Client: Which surface does my nanobody cover? Its target is a DUF6074 family protein from Phyllobacteriaceae.

Target sequence: MQSTVTAFPLSRQQKLVRGIADVLRCKRGDDATLFWRDAAKALMQNLIARGVDARSAQDEVRGLFYAVMGEMEADVQAQKGRAPF

Starting nanobody: QVKLEESGGGLVQAGGSLRLSCAASERSLSLYPMAWFRQAPGAEREFVAVINPAFDEIYYADSVKGRFTISRDNAKVTVYLQMNNLKREDTAVYFCAVLRGPGRLIAPSSYDYWGQGTQVTVSS

Consultant: It covers a mostly helical face, with a hydrophobic patch around the target's Trp36, Phe65, Tyr66 and Met69 and charges at Arg37, Arg62 and Glu73. Numbering is sequential along each chain, with no antibody scheme. Every structure and outcome here is computed, not measured. Each candidate is compared with the parent, the best design so far.

Client: What's the verdict on S28F+P53V? In CDR1, Ser28 has no steady contact; in CDR2, Pro53 makes a backbone hydrogen bond to target Arg37.

Consultant: Very favourable: predicted binding improves greatly, and this becomes the parent. The pose shifts. Phe28 lies against target Glu73 and Val76, while Val53 keeps the hydrogen bond and adds target Thr33. Binder Glu26 also gains a salt bridge to target Lys80. Extra buried surface probably helps, though neither mutation can take sole credit.

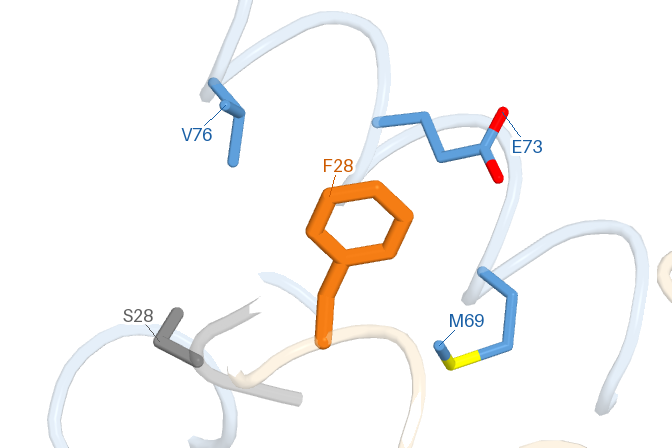
S28F near target Met69, Glu73 and Val76, with the old binder laid onto the new pose; old side chains are gray, new ones orange and target residues blue. Throughout, dashed lines are the polar contacts of just the one model drawn; the description keeps to bonds found in a majority of the models.

Client: Does F28E+V53Y give better affinity than the parent has? It replaces those contacts with target Glu73, Val76 and Thr33.

Consultant: No, predicted affinity is far poorer, and no reliable pose emerges. Glutamate may be repelled by target Glu73, and tyrosine may be too bulky for valine's place.

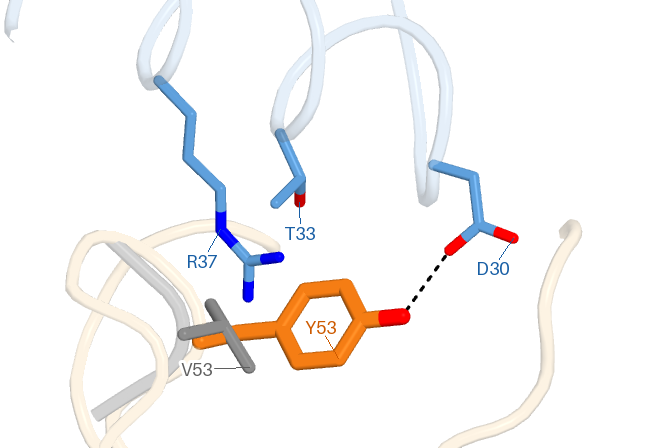
V53Y with target Asp30, Thr33 and Arg37.

Client: Can I order R100K+P102V without worrying about losing binding? In CDR3, Arg100 pairs with target Glu73 and Pro102 rests on target Tyr66.

Consultant: No, predicted binding drops. Both contacts survive, but binder Tyr32 loses its hydrogen bond to Glu73, and packing on target Thr33 and Val61 goes too. Arginine's broad tip or proline's rigidity may help position the neighbouring loops.

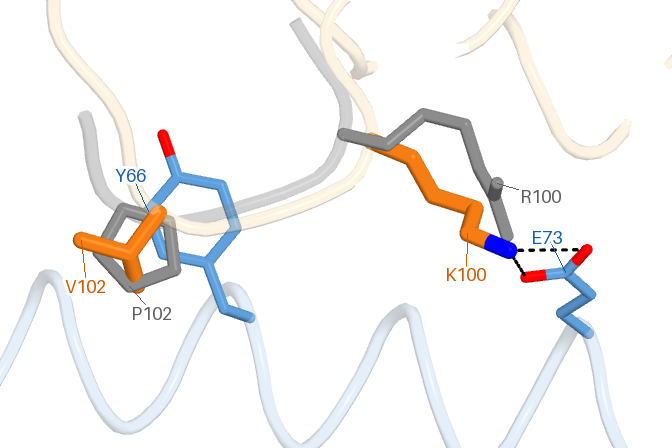
R100K+P102V with target Tyr66 and Glu73.

Client: Could R27N+L31G cost the binder some grip? In CDR1, Arg27 lies against target Arg28, and Leu31 nestles among target Ala32, Thr33, Phe65 and Met69.

Consultant: Yes, the modelled grip loosens sharply. Asn27 has no lasting contact, and Gly31 only grazes Phe65 and Met69. Emptying that hydrophobic hollow is the likelier cause.

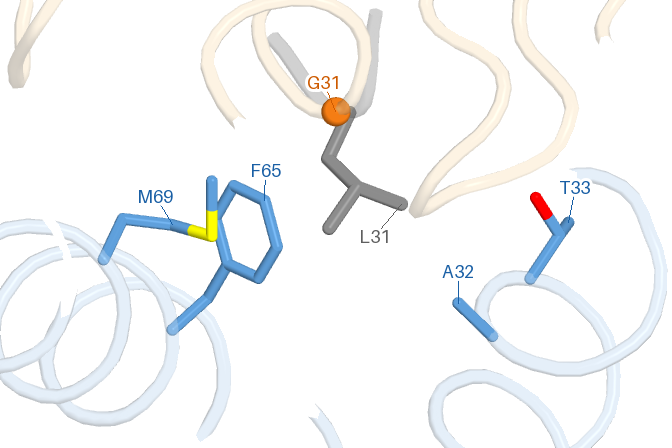
L31G with target Ala32, Thr33, Phe65 and Met69.

Client: Does D56P+L99V improve binding, or is it a liability? Asp56 in CDR2 forms a salt bridge with target Arg37; Leu99 in CDR3 just brushes target Tyr66.

Consultant: It's a predicted liability. Pro56 touches Arg37 without the charge pairing, and Val99 stays peripheral. Binder Leu31 and Tyr32 each lose a packing contact, so proline may also disturb how the loops sit.

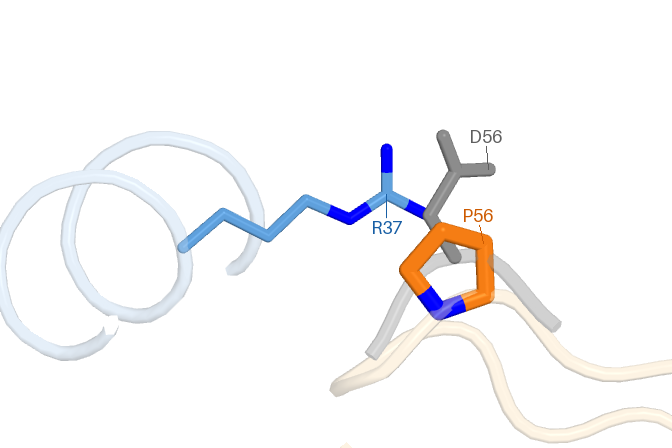
D56P beside target Arg37.

Client: What's the verdict on D56F+L99R, replacing the same Arg37 partner and the same light touch on Tyr66?

Consultant: Unfavourable, with weaker computed binding. Phe56 leans on target Arg37, and Arg99 hydrogen-bonds to target Tyr66. Those contacts apparently fail to make up for the lost salt bridge.

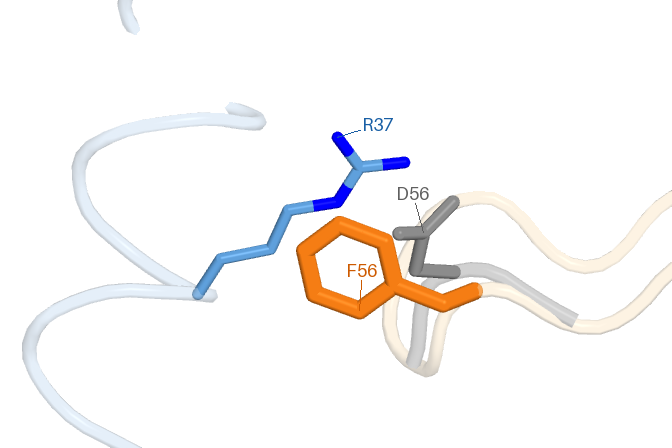
D56F beside target Arg37.

Client: Does Y32T+F55Y beat the parent's affinity? Tyr32 in CDR1 covers target Tyr66 and Met69 and hydrogen-bonds to Glu73. Phe55 in CDR2 sits among target Trp36, Val61, Arg62 and Phe65.

Consultant: No, expected affinity is much poorer, with no trustworthy pose. Threonine probably lacks tyrosine's reach, and an added hydroxyl may suit Phe55's largely nonpolar pocket badly. Either could be responsible.

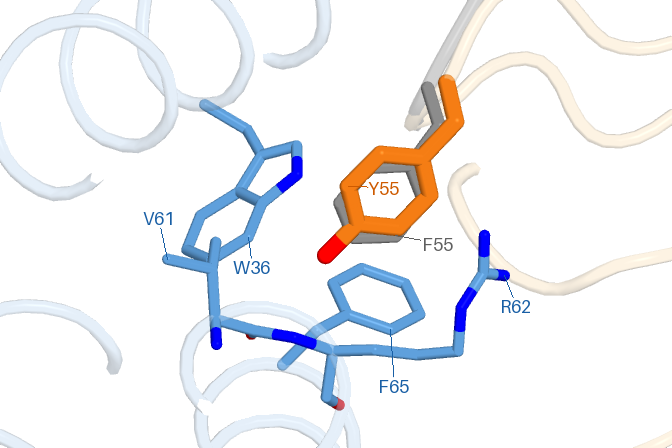
F55Y with target Trp36, Val61, Arg62 and Phe65.

Client: Can I safely order L31R+G101Y? Leu31 fills the hollow by target Phe65 and Met69, while Gly101 in CDR3 hardly reaches target Tyr66.

Consultant: No, predicted binding falls steeply, and the placement is uncertain. Burying a long, charged side chain in leucine's hollow is a plausible cause, though Tyr101 could contribute.

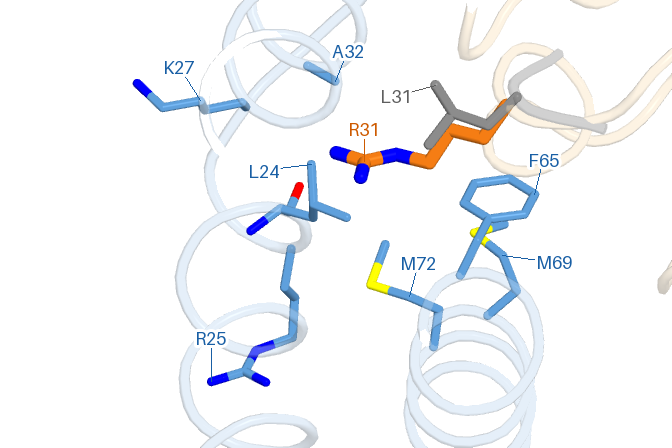
L31R laid onto the parent's pose, with target Leu24, Arg25, Lys27, Ala32, Phe65, Met69 and Met72.

Client: Could E57A+R100Q weaken the grip? Glu57 in CDR2 pairs with target Arg62, and Arg100 with target Glu73.

Consultant: Yes, the predicted grip is far looser, and no dependable pose remains. Neither replacement is charged, so two salt bridges that probably orient the binder are removed at once.

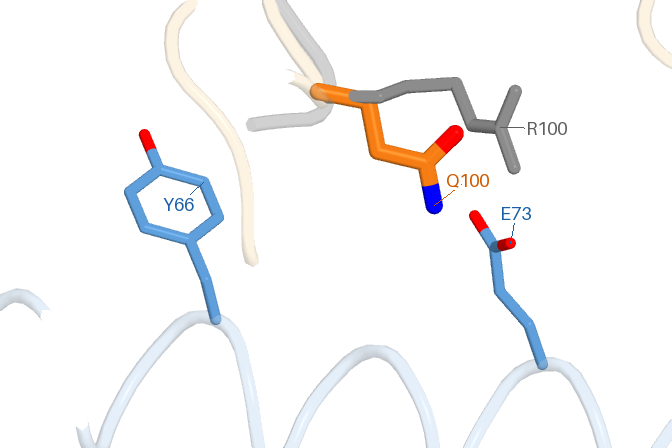
R100Q laid onto the parent's pose, with target Tyr66 and Glu73.

Client: Is D56K+G101L an improvement or a liability? Asp56 pairs with target Arg37, and Gly101 skims target Tyr66.

Consultant: Neither; it's predicted to be neutral, so the parent stays. Lys56 puts a like charge beside Arg37, while Leu101 settles on target Tyr66 and Met69. The new packing may offset the repulsion; in any case, that salt bridge looks dispensable here.

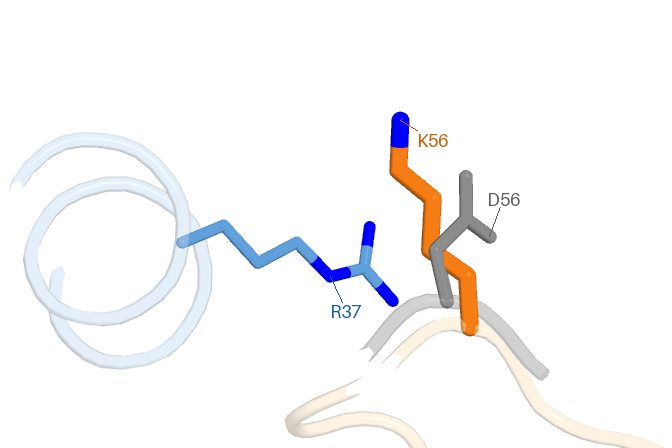
D56K beside target Arg37.

Client: What's the verdict on G101R+Y113R in CDR3? Gly101 has only that marginal contact with target Tyr66, and Tyr113 has no steady one.

Consultant: Favourable: predicted binding improves, making this the new parent. Arg101 still only brushes Tyr66, and Arg113 finds no stable partner. Binder Tyr32 gains packing on target Glu73, but the contacts don't really explain the result.

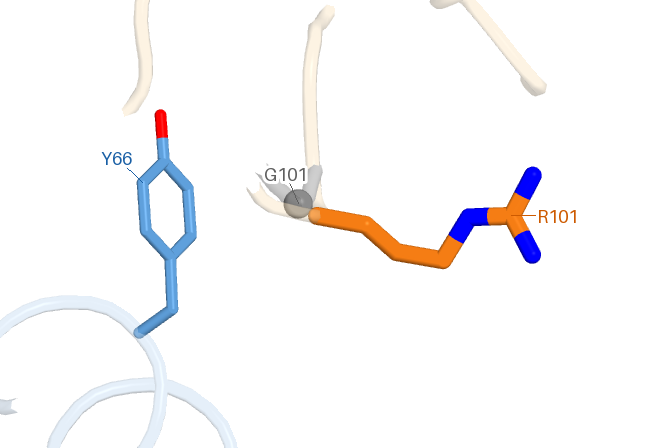
G101R beside target Tyr66.

Client: Does F28M+A54G give better affinity than this parent? Phe28 rests on target Glu73 and Val76. Ala54 in CDR2 touches target Phe65 and makes a backbone hydrogen bond to Trp36.

Consultant: No, computed affinity is poorer. Met28 trades Val76 for target Met72, and Gly54 keeps the hydrogen bond but loses Phe65. Giving up a flat ring and a well-placed methyl probably loosens the fit.

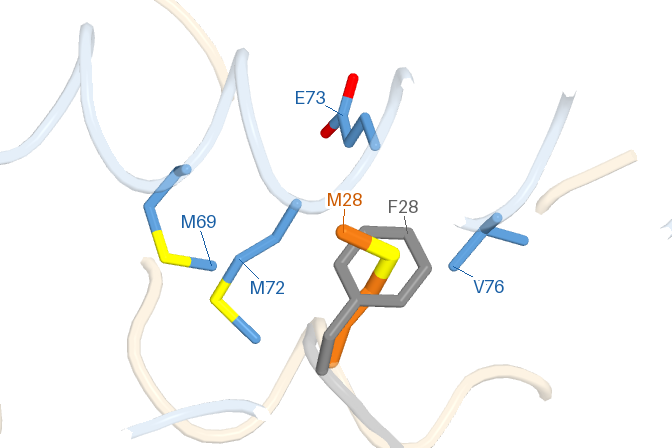
F28M with target Met69, Met72, Glu73 and Val76.

Client: Can I order R27H+A54L without risking binding? Binder Arg27 hydrogen-bonds to the backbone of target Arg25 and Lys27, near Arg28's like charge. Ala54 lies against target Trp36 and Phe65.

Consultant: No, binding is expected to drop heavily. His27 touches Arg28 but lacks those hydrogen bonds. Leu54 contacts Trp36 and Phe65 yet loses the backbone bond, and binder Phe55 comes off Trp36. Leucine likely crowds the pocket.

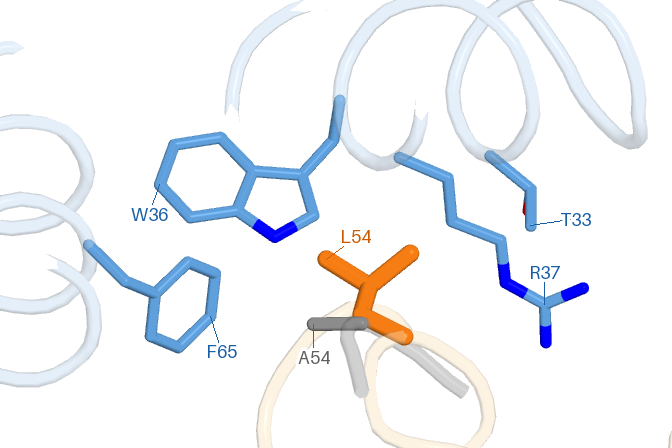
A54L with target Thr33, Trp36, Arg37 and Phe65.

Client: Could L99A+R101A cost some grip? Both residues only graze target Tyr66.

Consultant: No, the modelled grip stays about as before, and the parent is kept. The alanines graze Tyr66 too. Neither long side chain seems essential, which argues against crediting Arg101's charge for the earlier gain.

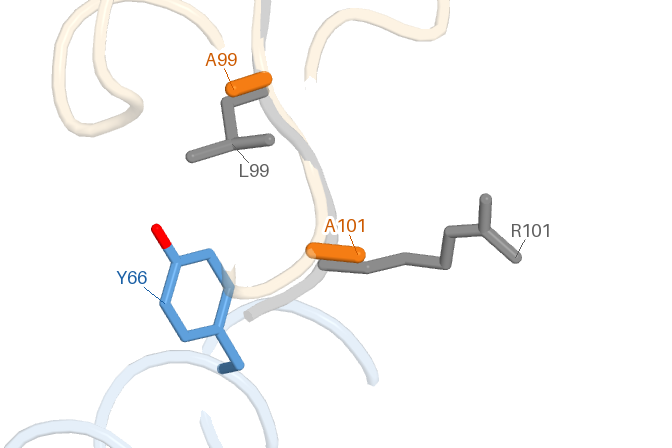
L99A+R101A beside target Tyr66.

Client: Does F28M+Y32R help, or is it a liability? Phe28 covers target Glu73 and Val76. Tyr32 spans target Phe65, Tyr66, Met69 and Glu73, hydrogen-bonding to the last.

Consultant: It's a liability in the predictions. Met28 touches target Met72 and Val76. Arg32 keeps Met69 and forms a salt bridge with Glu73, but leaves both target rings. A charge pair seems a poor exchange for so much aromatic packing.

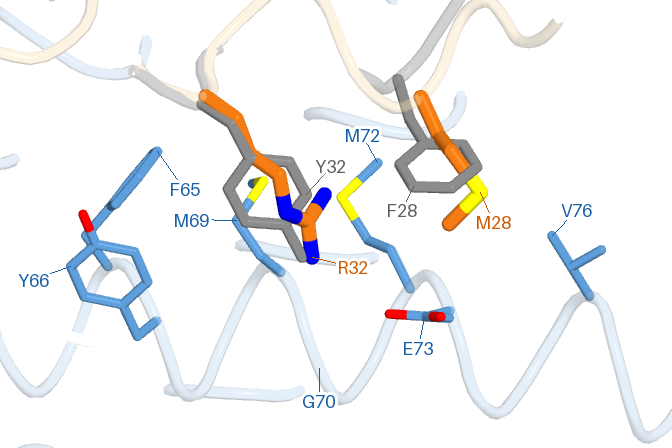
F28M+Y32R with target Phe65, Tyr66, Met69, Gly70, Met72, Glu73 and Val76.

Client: What's the verdict on Y32I+V53S? Tyr32 has that broad contact, and Val53 meets target Thr33 and Arg37.

Consultant: Unfavourable, with weaker predicted binding. Ile32 retains only target Met69, while Ser53 keeps the backbone bond to Arg37 but loses Thr33. Hydrophobicity alone probably can't replace tyrosine's ring and hydroxyl.

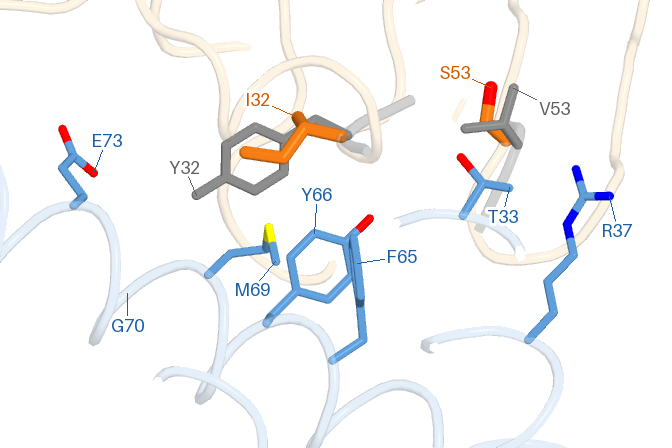
Y32I+V53S with target Thr33, Arg37, Phe65, Tyr66, Met69, Gly70 and Glu73.

Client: Does R27D+S109E give better affinity than the parent? Binder Arg27 bonds to the target backbone beside Arg28, and Ser109 in CDR3 has no steady contact.

Consultant: Yes, predicted affinity is better, and both mutations carry forward. Asp27 gives up the backbone bonds but forms a salt bridge with target Arg28. Binder Glu26, Phe28 and Leu29 gain contacts with target Val76, Met72 and Glu73, respectively. Glu109 has no stable partner, so turning repulsion into attraction at 27 is the likelier cause, though it isn't isolated.

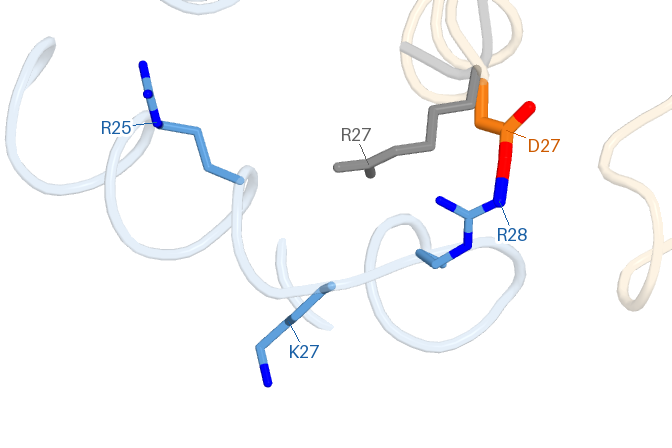
R27D with target Arg25, Lys27 and Arg28.

Client: Which design comes out best?

Consultant: That candidate, carrying R27D+S28F+P53V+G101R+S109E+Y113R. Its interface is confidently modelled, and its predicted binding is far better than the starting nanobody's.

Final sequence: QVKLEESGGGLVQAGGSLRLSCAASEDFLSLYPMAWFRQAPGAEREFVAVINVAFDEIYYADSVKGRFTISRDNAKVTVYLQMNNLKREDTAVYFCAVLRRPGRLIAPESYDRWGQGTQVTVSS

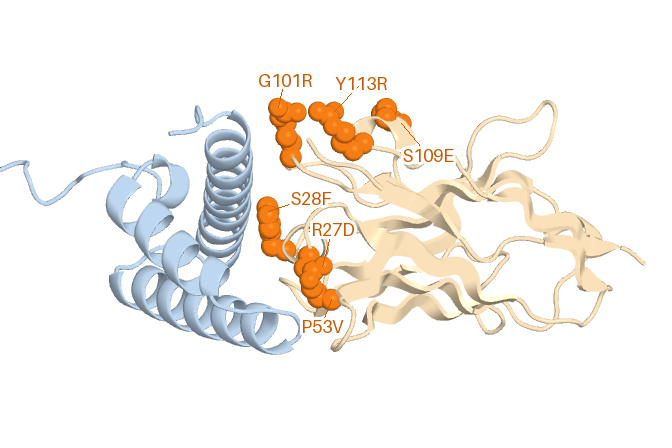
The whole final complex, with the target pale blue, the binder pale orange and side chains that differ from the start as orange spheres.

Client: So what does this target want from a binder?

Consultant: The predictions favour a close-fitting hydrophobic centre, though paired mutations leave individual contributions uncertain. In CDR1, that means Phe28 over target Met69, Met72, Glu73 and Val76, Leu31 in the hollow by Phe65, and Tyr32 combining ring packing with a hydrogen bond to Glu73. In CDR2, it means compact Val53 against target Thr33, small Ala54, and Phe55 beside target Trp36 and Val61. Pro102 in CDR3 covers target Tyr66.

Around that centre, they favour complementary charges: binder Glu26, Asp27, Asp56 and Glu57 facing target Lys80, Arg28, Arg37 and Arg62, respectively, and binder Arg100 facing target Glu73. Binder positions 99 and 101 look more tolerant, and 109 and 113 have no steady contact.

They argue against emptying or charging position 31, losing the rings at 28 and 32, placing bulky side chains at 53 or 54, and removing the salt bridges at 57 and 100 together. Even similar replacements, such as tyrosine at 55 or lysine at 100, appear only in candidates predicted to bind more weakly.